An arginine on one of the target's helices stood out at the binding site, its long, positively charged side chain lying beside a mostly nonpolar patch. The target was a UPF0033 domain-containing protein from Actinomycetota, and the binder was an antibody Fv. Structures and outcomes were all computed, so every statement about binding rests on a predicted interface and none on measurement.

Target sequence: MSVLDCRGQRCPLPVIALARRLPEVEVGEVVRVLADDPAAANDIPAWCRMRGQEYLGATEVDGSPAFDVRRVS

Starting design: VH: QVQLVESGGGLIQPGGSLRLSCAASGFSIDDSFMSWVRQAPGKGLEWVSVISQFGHTSYADSVKGRFTISRDNSKNTLYLQMNSLRAEDTAVYYCARLDFIEVDKEYWGQGTLVTVSS VL: QSALTQPPSASGSPGQSVTISCTGTSSGVGWYNYVSWYQQHPGKAPKLMIYEVSKRPSGVPDRFSGSKSGNTASLTVSGLQAEDEADYYCSSMGKTEPMLVFGGGTKLTVL

A model of the two together, with the target as the first chain:
């Protein structure tokens, strides 16, 4: 699992960071995005649908919102 | 073929307002990050604003609160509403597809001149 | 003032190589490998020459190359030709607002 810390970043920056990190991991690996801008909860799943990547869901890690994405392609 | 055509520039007095338009063809603006970039005469490039495909906007500090970026997806057109114009806003304003993810699919218009002078 | 520092000018003779530097302190130069270089001739829109530090768009000759070391990116123009005389700008993505930052520009003169 790769962790991407985007706390303190306003949208759309967390999605840009995710999109640029995802090619750096192997297919099948999960990227966990930490983001505290409330818009990230909508933006990250929408980006996954647009790009054909797998959104695994939201969770909380040490009090921070987290969003899990699996690289499919 | 991708094309971006800016319009709406002109001469305006300080304190005035202008709306710039950028008609896009060859791609859909709702799938892209769209930006305004300006260049004062004899000076360098300055990023002004962006609107994401999700509708989120961001602005340079120098224009925040005075300029509003928007789009009309049905017309495939980007806008920049410029209020409370100042002499330092005098520049050529470029419309650009500056995609932070698909960076090689970048396109620029030819610019429209805004002159803010008494 | 720009957060990306470029020399204001550079020069070289036809056939030579010139390197233009772009140094950031808090920009994205060392972040996400987001560095672009633009060529601008007078009266024209900027043209993308290099993206993602070192990649060339289709149609850009391979005598244009880019690199990065730490917070400094470099554009190298080899085999200088008269048409290379232009202004050159670097850009990078910010970690916060503003999202995009340009360098102050370098005027390249071909002697």
């Amino acid at each position: 699992m790769s962790v991407l810390d985007c706390r303190g970043q306003r949208c759309p920056l967390p999605v840009i960071a995710l999109a640029r990190r995802l090619p750096e991991v192997e297919v099948g690996e999960v990227v966990r995005v930490l983001a505290d801008d409330p818009a990230a909860a909508n933006d990250i799943p929408a980006w996954c649908r647009m790009r054909g990547q797998e959104y695994l869901g939201a969770t909380e890690v040490d009090g921070s919102p987290a969003f899990d994405v699996r690289r499919v392609s | 073929q991708v094309q971006l055509v800016e319009s709406g520039g002109g001469l305006i007095q300080p304190g005035g307002s202008l709306r710039l338009s950028c008609a896009a063809s060859g791609f859909s603006i709702d799938d892209s990050f769209m930006s305004w970039v300006r260049q004062a005469p004899g000076k360098g490039l300055e990023w002004v604003s962006v609107i994401s495909q999700f509708g989120h906007t961001s602005y340079a500090d120098s224009v925040k609160g005075r300029f509003t970026i928007s789009r009309d997806n049905s017309k495939n057109t980007l806008y920049l509403q410029m209020n409370s114009l100042r002499a330092e806003d005098t520049a050529v304003y470029y419309c650009a597809r500056l995609d932070f993810i698909e960076v090689d699919k970048e396109y620029w218009g030819q610019g429209t001149l805004v002159t803010v002078s008494s | 003032q720009s957060a990306l520092t470029q020399p204001p000018s550079a020069s070289g003779s036809p056939g030579q190589s010139v390197t233009i530097s772009c140094t950031g302190t808090s920009s994205g130069v060392g972040w996400y490998n987001y560095v672009s270089w633009y060529q601008q001739h007078p009266g024209k829109a900027p043209k993308l020459m290099i993206y993602e530090v070192s990649k060339r768009p289709s149609g850009v000759p391979d005598r244009f190359s880019g690199s990065k070391s730490g917070n400094t990116a470099s554009l190298t123009v080899s085999g200088l030709q008269a048409e290379d005389e232009a202004d050159y700008y670097c850009s990078s993505m910010g970690k916060t607002e503003p999202m995009l930052v340009f360098g102050g520009g370098t005027k390249l003169t071909v002697l």

Numbering runs sequentially along each chain shown. Binder residues are prefixed VH or VL, and unprefixed residues belong to the target.

In the starting model, VL CDR1 and VL E52 gathered around that arginine, R20. VH CDR3 lay against I16 and A19 on the same helix. VH CDR2 covered P12, V15 and a second helix bearing D43, A46, W47 and M50, while VL CDR3 approached the loop around Q9.

The first round tried VL K95M+T96F. Judged against the starting design, the predicted hold on the target was neither firmer nor looser. VL M95 kept the lysine's backbone hydrogen bond to Q9. VL T96 had only grazed L13, whereas VL F96 formed a backbone-to-backbone hydrogen bond with R10. Neither bond needs a particular side chain, which may explain the indifference.

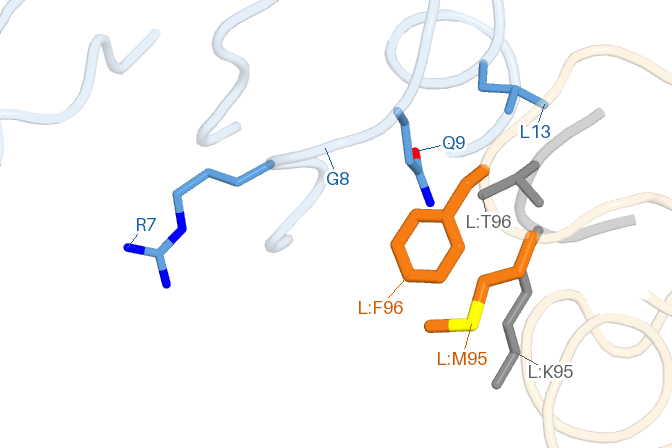
VL K95M+T96F near target R7, G8, Q9 and L13, with old side chains in gray, new ones in orange and target residues in blue. Dashes in these pictures mark polar contacts in a single prediction; the text goes by what most predictions agree on, which may be fewer bonds.

With VL Y34F, predicted binding was unchanged. Both rings rested against R20, so the tyrosine hydroxyl in this CDR1 position appeared dispensable.

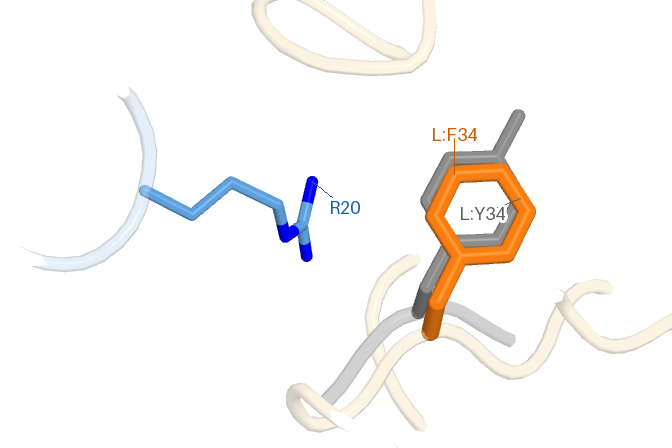
VL Y34F beside target R20.

VH F33Y+F54W was set against the best design so far, and its modelled binding was inferior. VH F33, in CDR1, had covered P12 and I16, and VH F54, in CDR2, had sat among V15, D43, A46, W47 and M50. The variant could not be placed reliably on the target. Both edits enlarged a ring and added a polar group, so crowding was plausible, but neither could be singled out.

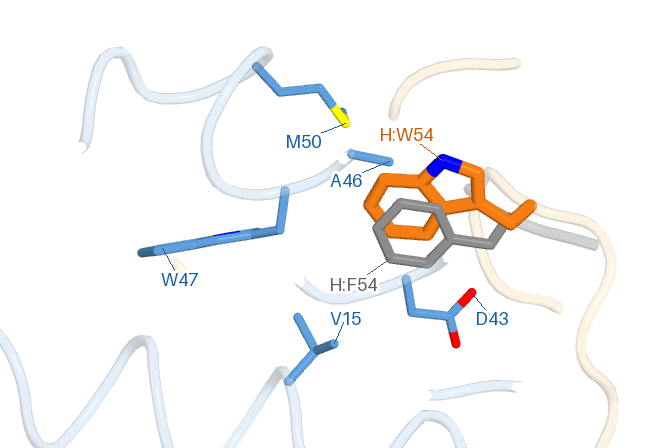
VH F54W near target V15, D43, A46, W47 and M50, with the designs superimposed.

The predicted effect of VH H56L + VL M99Y was a reduction in binding. VH H56 had touched C11 and hydrogen-bonded to D43, and VL M99 had lain against P12 and L13. The variant's binding position was uncertain. Leucine's side chain cannot make that hydrogen bond, and tyrosine is bulkier than methionine, so either might have been responsible.

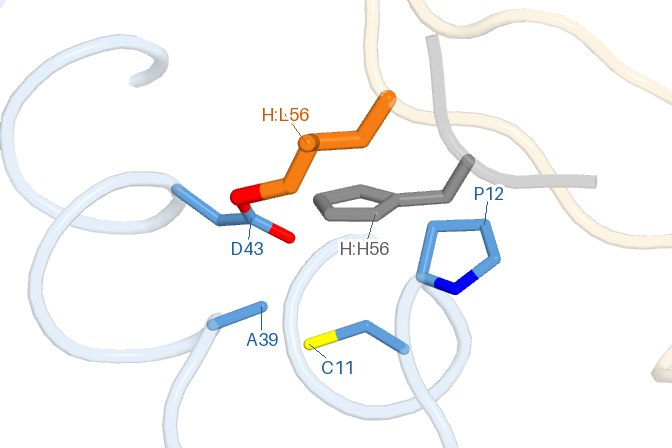
VH H56L near target C11, P12, A39 and D43.

VH F54L + VL W31I left the expected hold about as firm as before. The leucine retained only D43 from the phenylalanine's neighbours, and the isoleucine gave up the tryptophan's contact with Q9. VL T96 and VL E97 meanwhile engaged R10, possibly compensating for the smaller side chains.

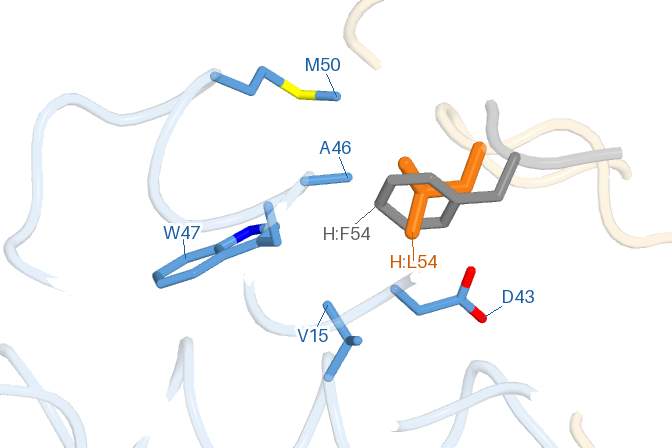
VH F54L near target V15, D43, A46, W47 and M50.

Computed binding was also unchanged with VH F54M+E102Q. The methionine reached D43 and A46 but no longer V15, W47 or M50. In CDR3, VH E102 had only brushed R51, and the glutamine found no stable partner. Neither the ring nor the charge seemed essential here.

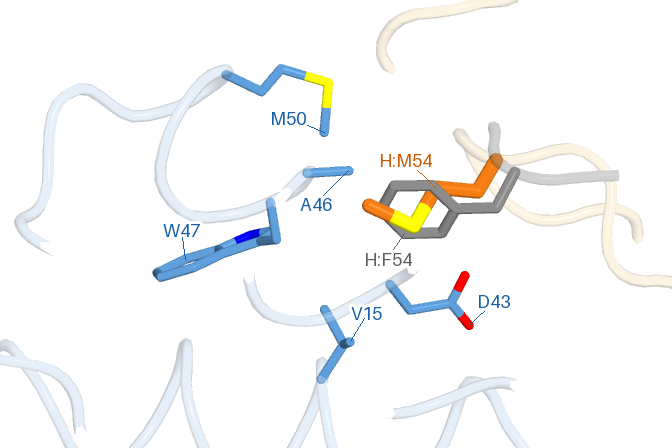
VH F54M near target V15, D43, A46, W47 and M50.

In predicted binding, VH H56Y was indistinguishable from the best design so far. Tyrosine preserved the C11 contact and the hydrogen bond to D43 and also reached A39, while VH F54 lost touch with A46. Either ring apparently served as a donor to the aspartate.

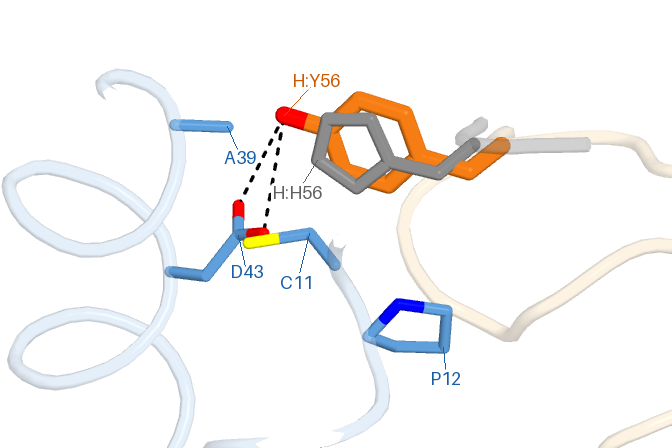
VH H56Y near target C11, P12, A39 and D43.

The modelled effect of VH Q53D+F54S was neutral. VH Q53 had leaned on M50, whereas the aspartate formed a salt bridge with R51. The serine abandoned the phenylalanine's packing and only skimmed D43. The new charge pair may have offset that loss, although other smaller replacements for VH F54 had been tolerated without it.

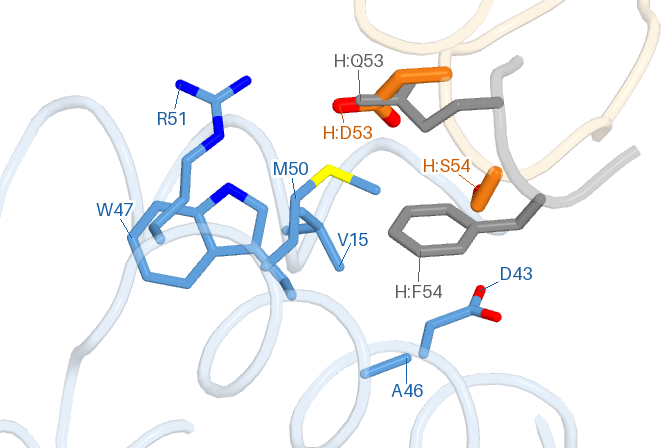
VH Q53D+F54S near target V15, D43, A46, W47, M50 and R51.

VL P98I gave a firmer predicted hold and became the best design so far. The CDR3 proline had made no lasting contact, but isoleucine settled against P12 as VL M99 left it. VL T96 and VL E97 engaged R10, and VH I101 met I16. Those accompanying shifts had also appeared in neutral rounds, so the likelier explanation was a branched, nonpolar side chain fitting well against the ring of P12.

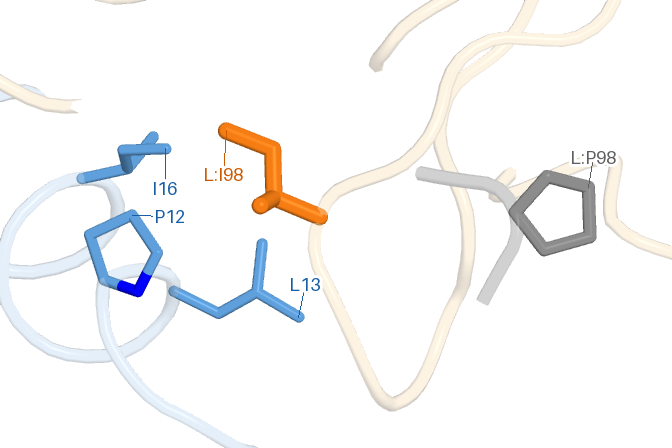
VL P98I near target P12, L13 and I16, with the designs superimposed.

On this new background, VL T96Y left computed binding unchanged. Threonine and tyrosine made the same backbone-to-backbone bond with R10, again suggesting that the side chain mattered little.

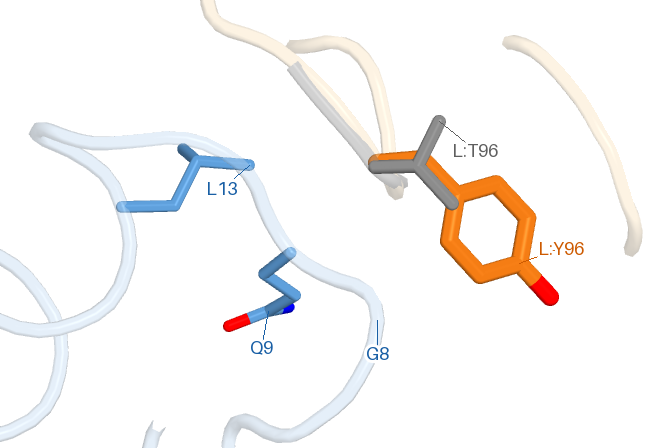
VL T96Y near target G8, Q9 and L13.

VL N33S could not be distinguished from the best design so far in predicted binding. By now the CDR1 asparagine only grazed R20, and so did the serine, leaving little to gain or lose.

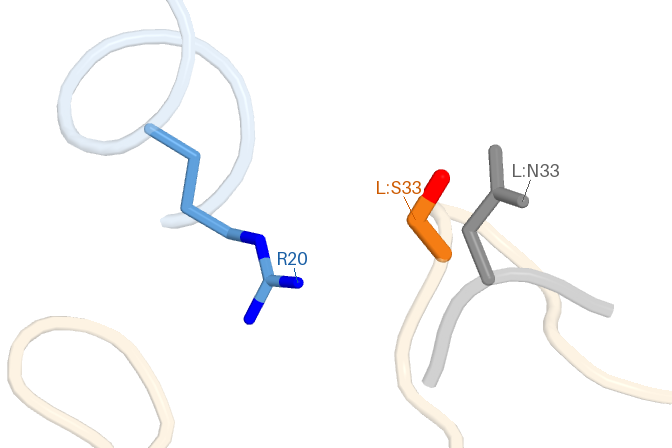
VL N33S beside target R20.

The effect of VH S52F+F54N was a large reduction in predicted binding. VH F52 still touched P12, as the serine had, while VH N54 traded broad nonpolar packing for a hydrogen bond to D43. VH H56 lost C11 and VH I101 lost I16, although VH E102 gained a salt bridge with R51. Since serine had been tolerated in place of VH F54, a bulky VH F52 disturbing the fit was a reasonable suspect, but it was never tested alone.

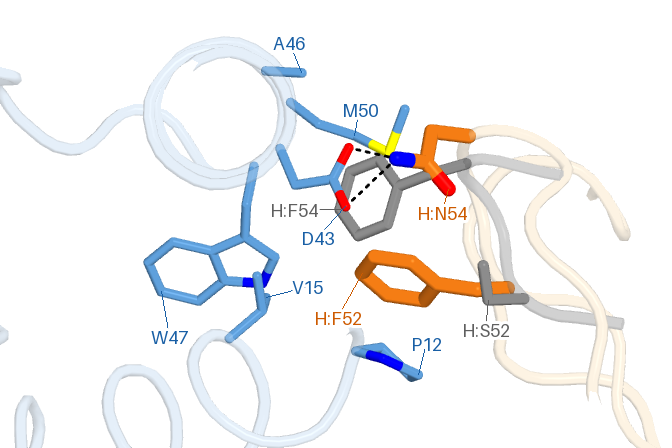
VH S52F+F54N near target P12, V15, D43, A46, W47 and M50.

With VH Q53F + VL Y34D the modelled hold was firmer, and both edits were carried forward. The phenylalanine kept the glutamine's contact with M50 and added W47, a natural partner for an aromatic ring. The aspartate stayed against R20 and formed a salt bridge with it, while VL E52 lost its own. The arginine thus exchanged one acidic partner for another, and this round alone could not apportion the gain.

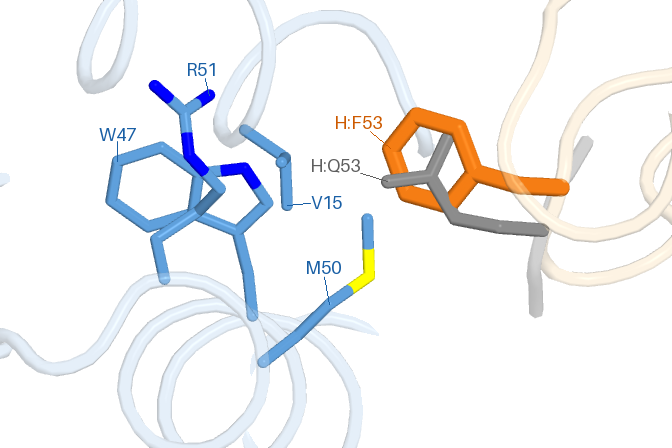
VH Q53F near target V15, W47, M50 and R51.

Predicted binding was impaired by VH F54Y+V103T. The tyrosine kept V15 and W47, reached P12 and hydrogen-bonded to the backbone of D43, but no longer packed against D43 or A46. In CDR3, valine and threonine alike only skimmed R20. That pointed tentatively to the tyrosine, whose hydroxyl may have forced a less favorable ring position.

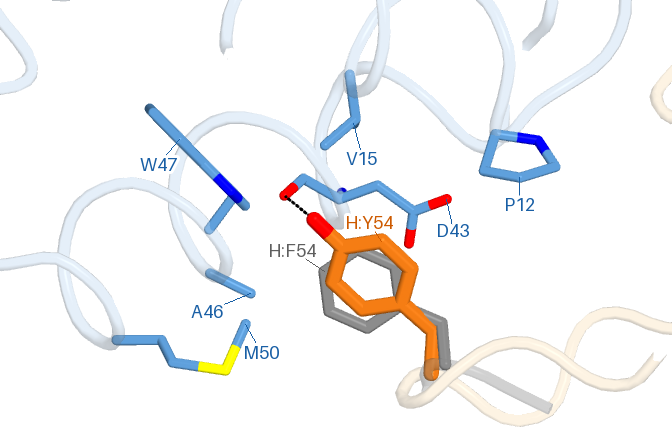
VH F54Y near target P12, V15, D43, A46, W47 and M50.

VL D34Y+T96I proved indistinguishable from the best design so far in computed binding. The restored tyrosine lay against R20, VL E52 took back the salt bridge, and VH F100 lost its backbone bond to the arginine. VL I96 kept the backbone bond with R10. Because the aspartate could be removed without evident cost, VH Q53F probably supplied the earlier gain, though the accompanying VL T96I left some doubt.

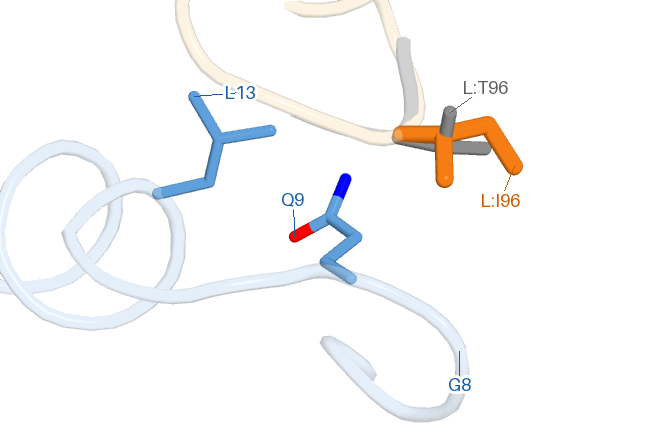
VL T96I near target G8, Q9 and L13.

The predicted effect of VH E106D was neutral. Neither acid held a contact with the target, so shortening this CDR3 side chain had no obvious way to matter.

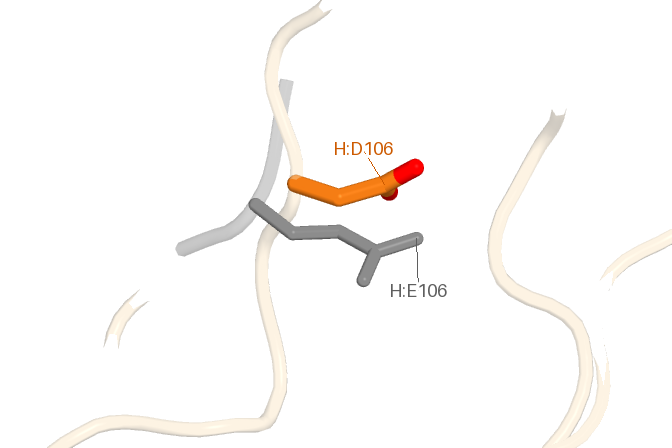
VH E106D, with no target residue close enough to be drawn.

VL Y32W made the expected hold neither firmer nor looser. The CDR1 tyrosine had touched A17, and the tryptophan had no consistent contact, suggesting that this packing contributed little.

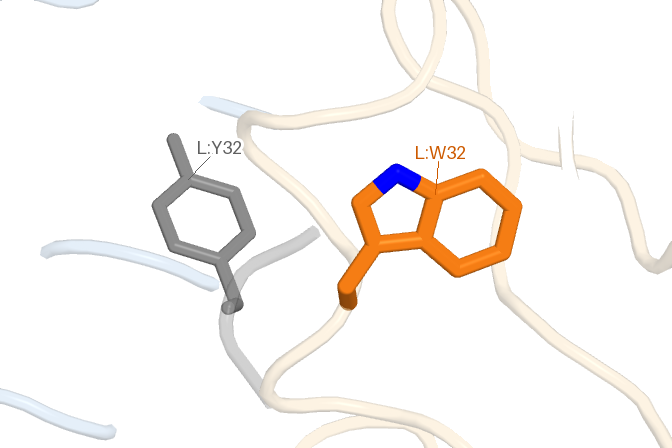
VL Y32W with the designs superimposed and no target residue close enough to be drawn.

With VL W31D+M93E, predicted binding improved, and both edits were kept. VL D31 gave up the tryptophan's contact with Q9 without finding another. In CDR3, VL M93 had lain against L13 and I16, whereas VL E93 formed a salt bridge with R20, and VL D34 lost its bridge. The longer glutamate may have met the arginine at a better angle, or the added negative charge may have suited this arginine-bearing surface. The two edits were not separated.

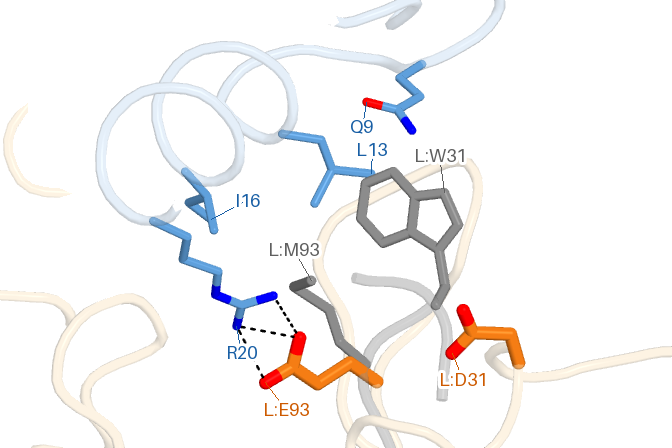
VL W31D+M93E near target Q9, L13, I16 and R20.

That variant was the best overall, carrying VH Q53F and VL W31D, Y34D, M93E and P98I. Its interface was modelled with confidence, and its predicted binding was far better than that of the starting design.

Final design: VH: QVQLVESGGGLIQPGGSLRLSCAASGFSIDDSFMSWVRQAPGKGLEWVSVISFFGHTSYADSVKGRFTISRDNSKNTLYLQMNSLRAEDTAVYYCARLDFIEVDKEYWGQGTLVTVSS VL: QSALTQPPSASGSPGQSVTISCTGTSSGVGDYNDVSWYQQHPGKAPKLMIYEVSKRPSGVPDRFSGSKSGNTASLTVSGLQAEDEADYYCSSEGKTEIMLVFGGGTKLTVL

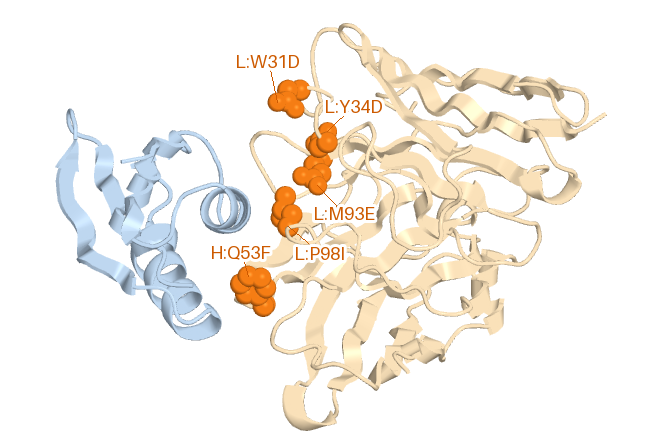
The final complex, with the target in pale blue, the binder in pale orange and side chains that differ from the start as orange spheres.

Taken together, the predictions favored nonpolar cover for the target's nonpolar patch and an acidic partner for R20. The clearest case was a branched hydrophobic side chain against P12, supplied by VL I98. An aromatic ring at VH 53 probably suited W47 and M50, while VH F33, VH F100 and VH I101 covered I16 and its surroundings. R20 paired with several acids in turn, and the best design used VL E93 alongside a backbone bond from VH F100. D43 accepted histidine or tyrosine at VH 56 as a hydrogen-bond donor. The bond from VL 96 to R10 ran through the backbone and tolerated every side chain tried.

The cautions were less certain, because all came from paired edits. The predictions favored keeping VH 52 small, retaining a donor at VH 56, and avoiding tyrosine at VH 33 and VL 99. At VH 54, phenylalanine packed broadly, and leucine, methionine and serine were tolerated, whereas tryptophan, tyrosine and asparagine appeared only in designs predicted to bind less well.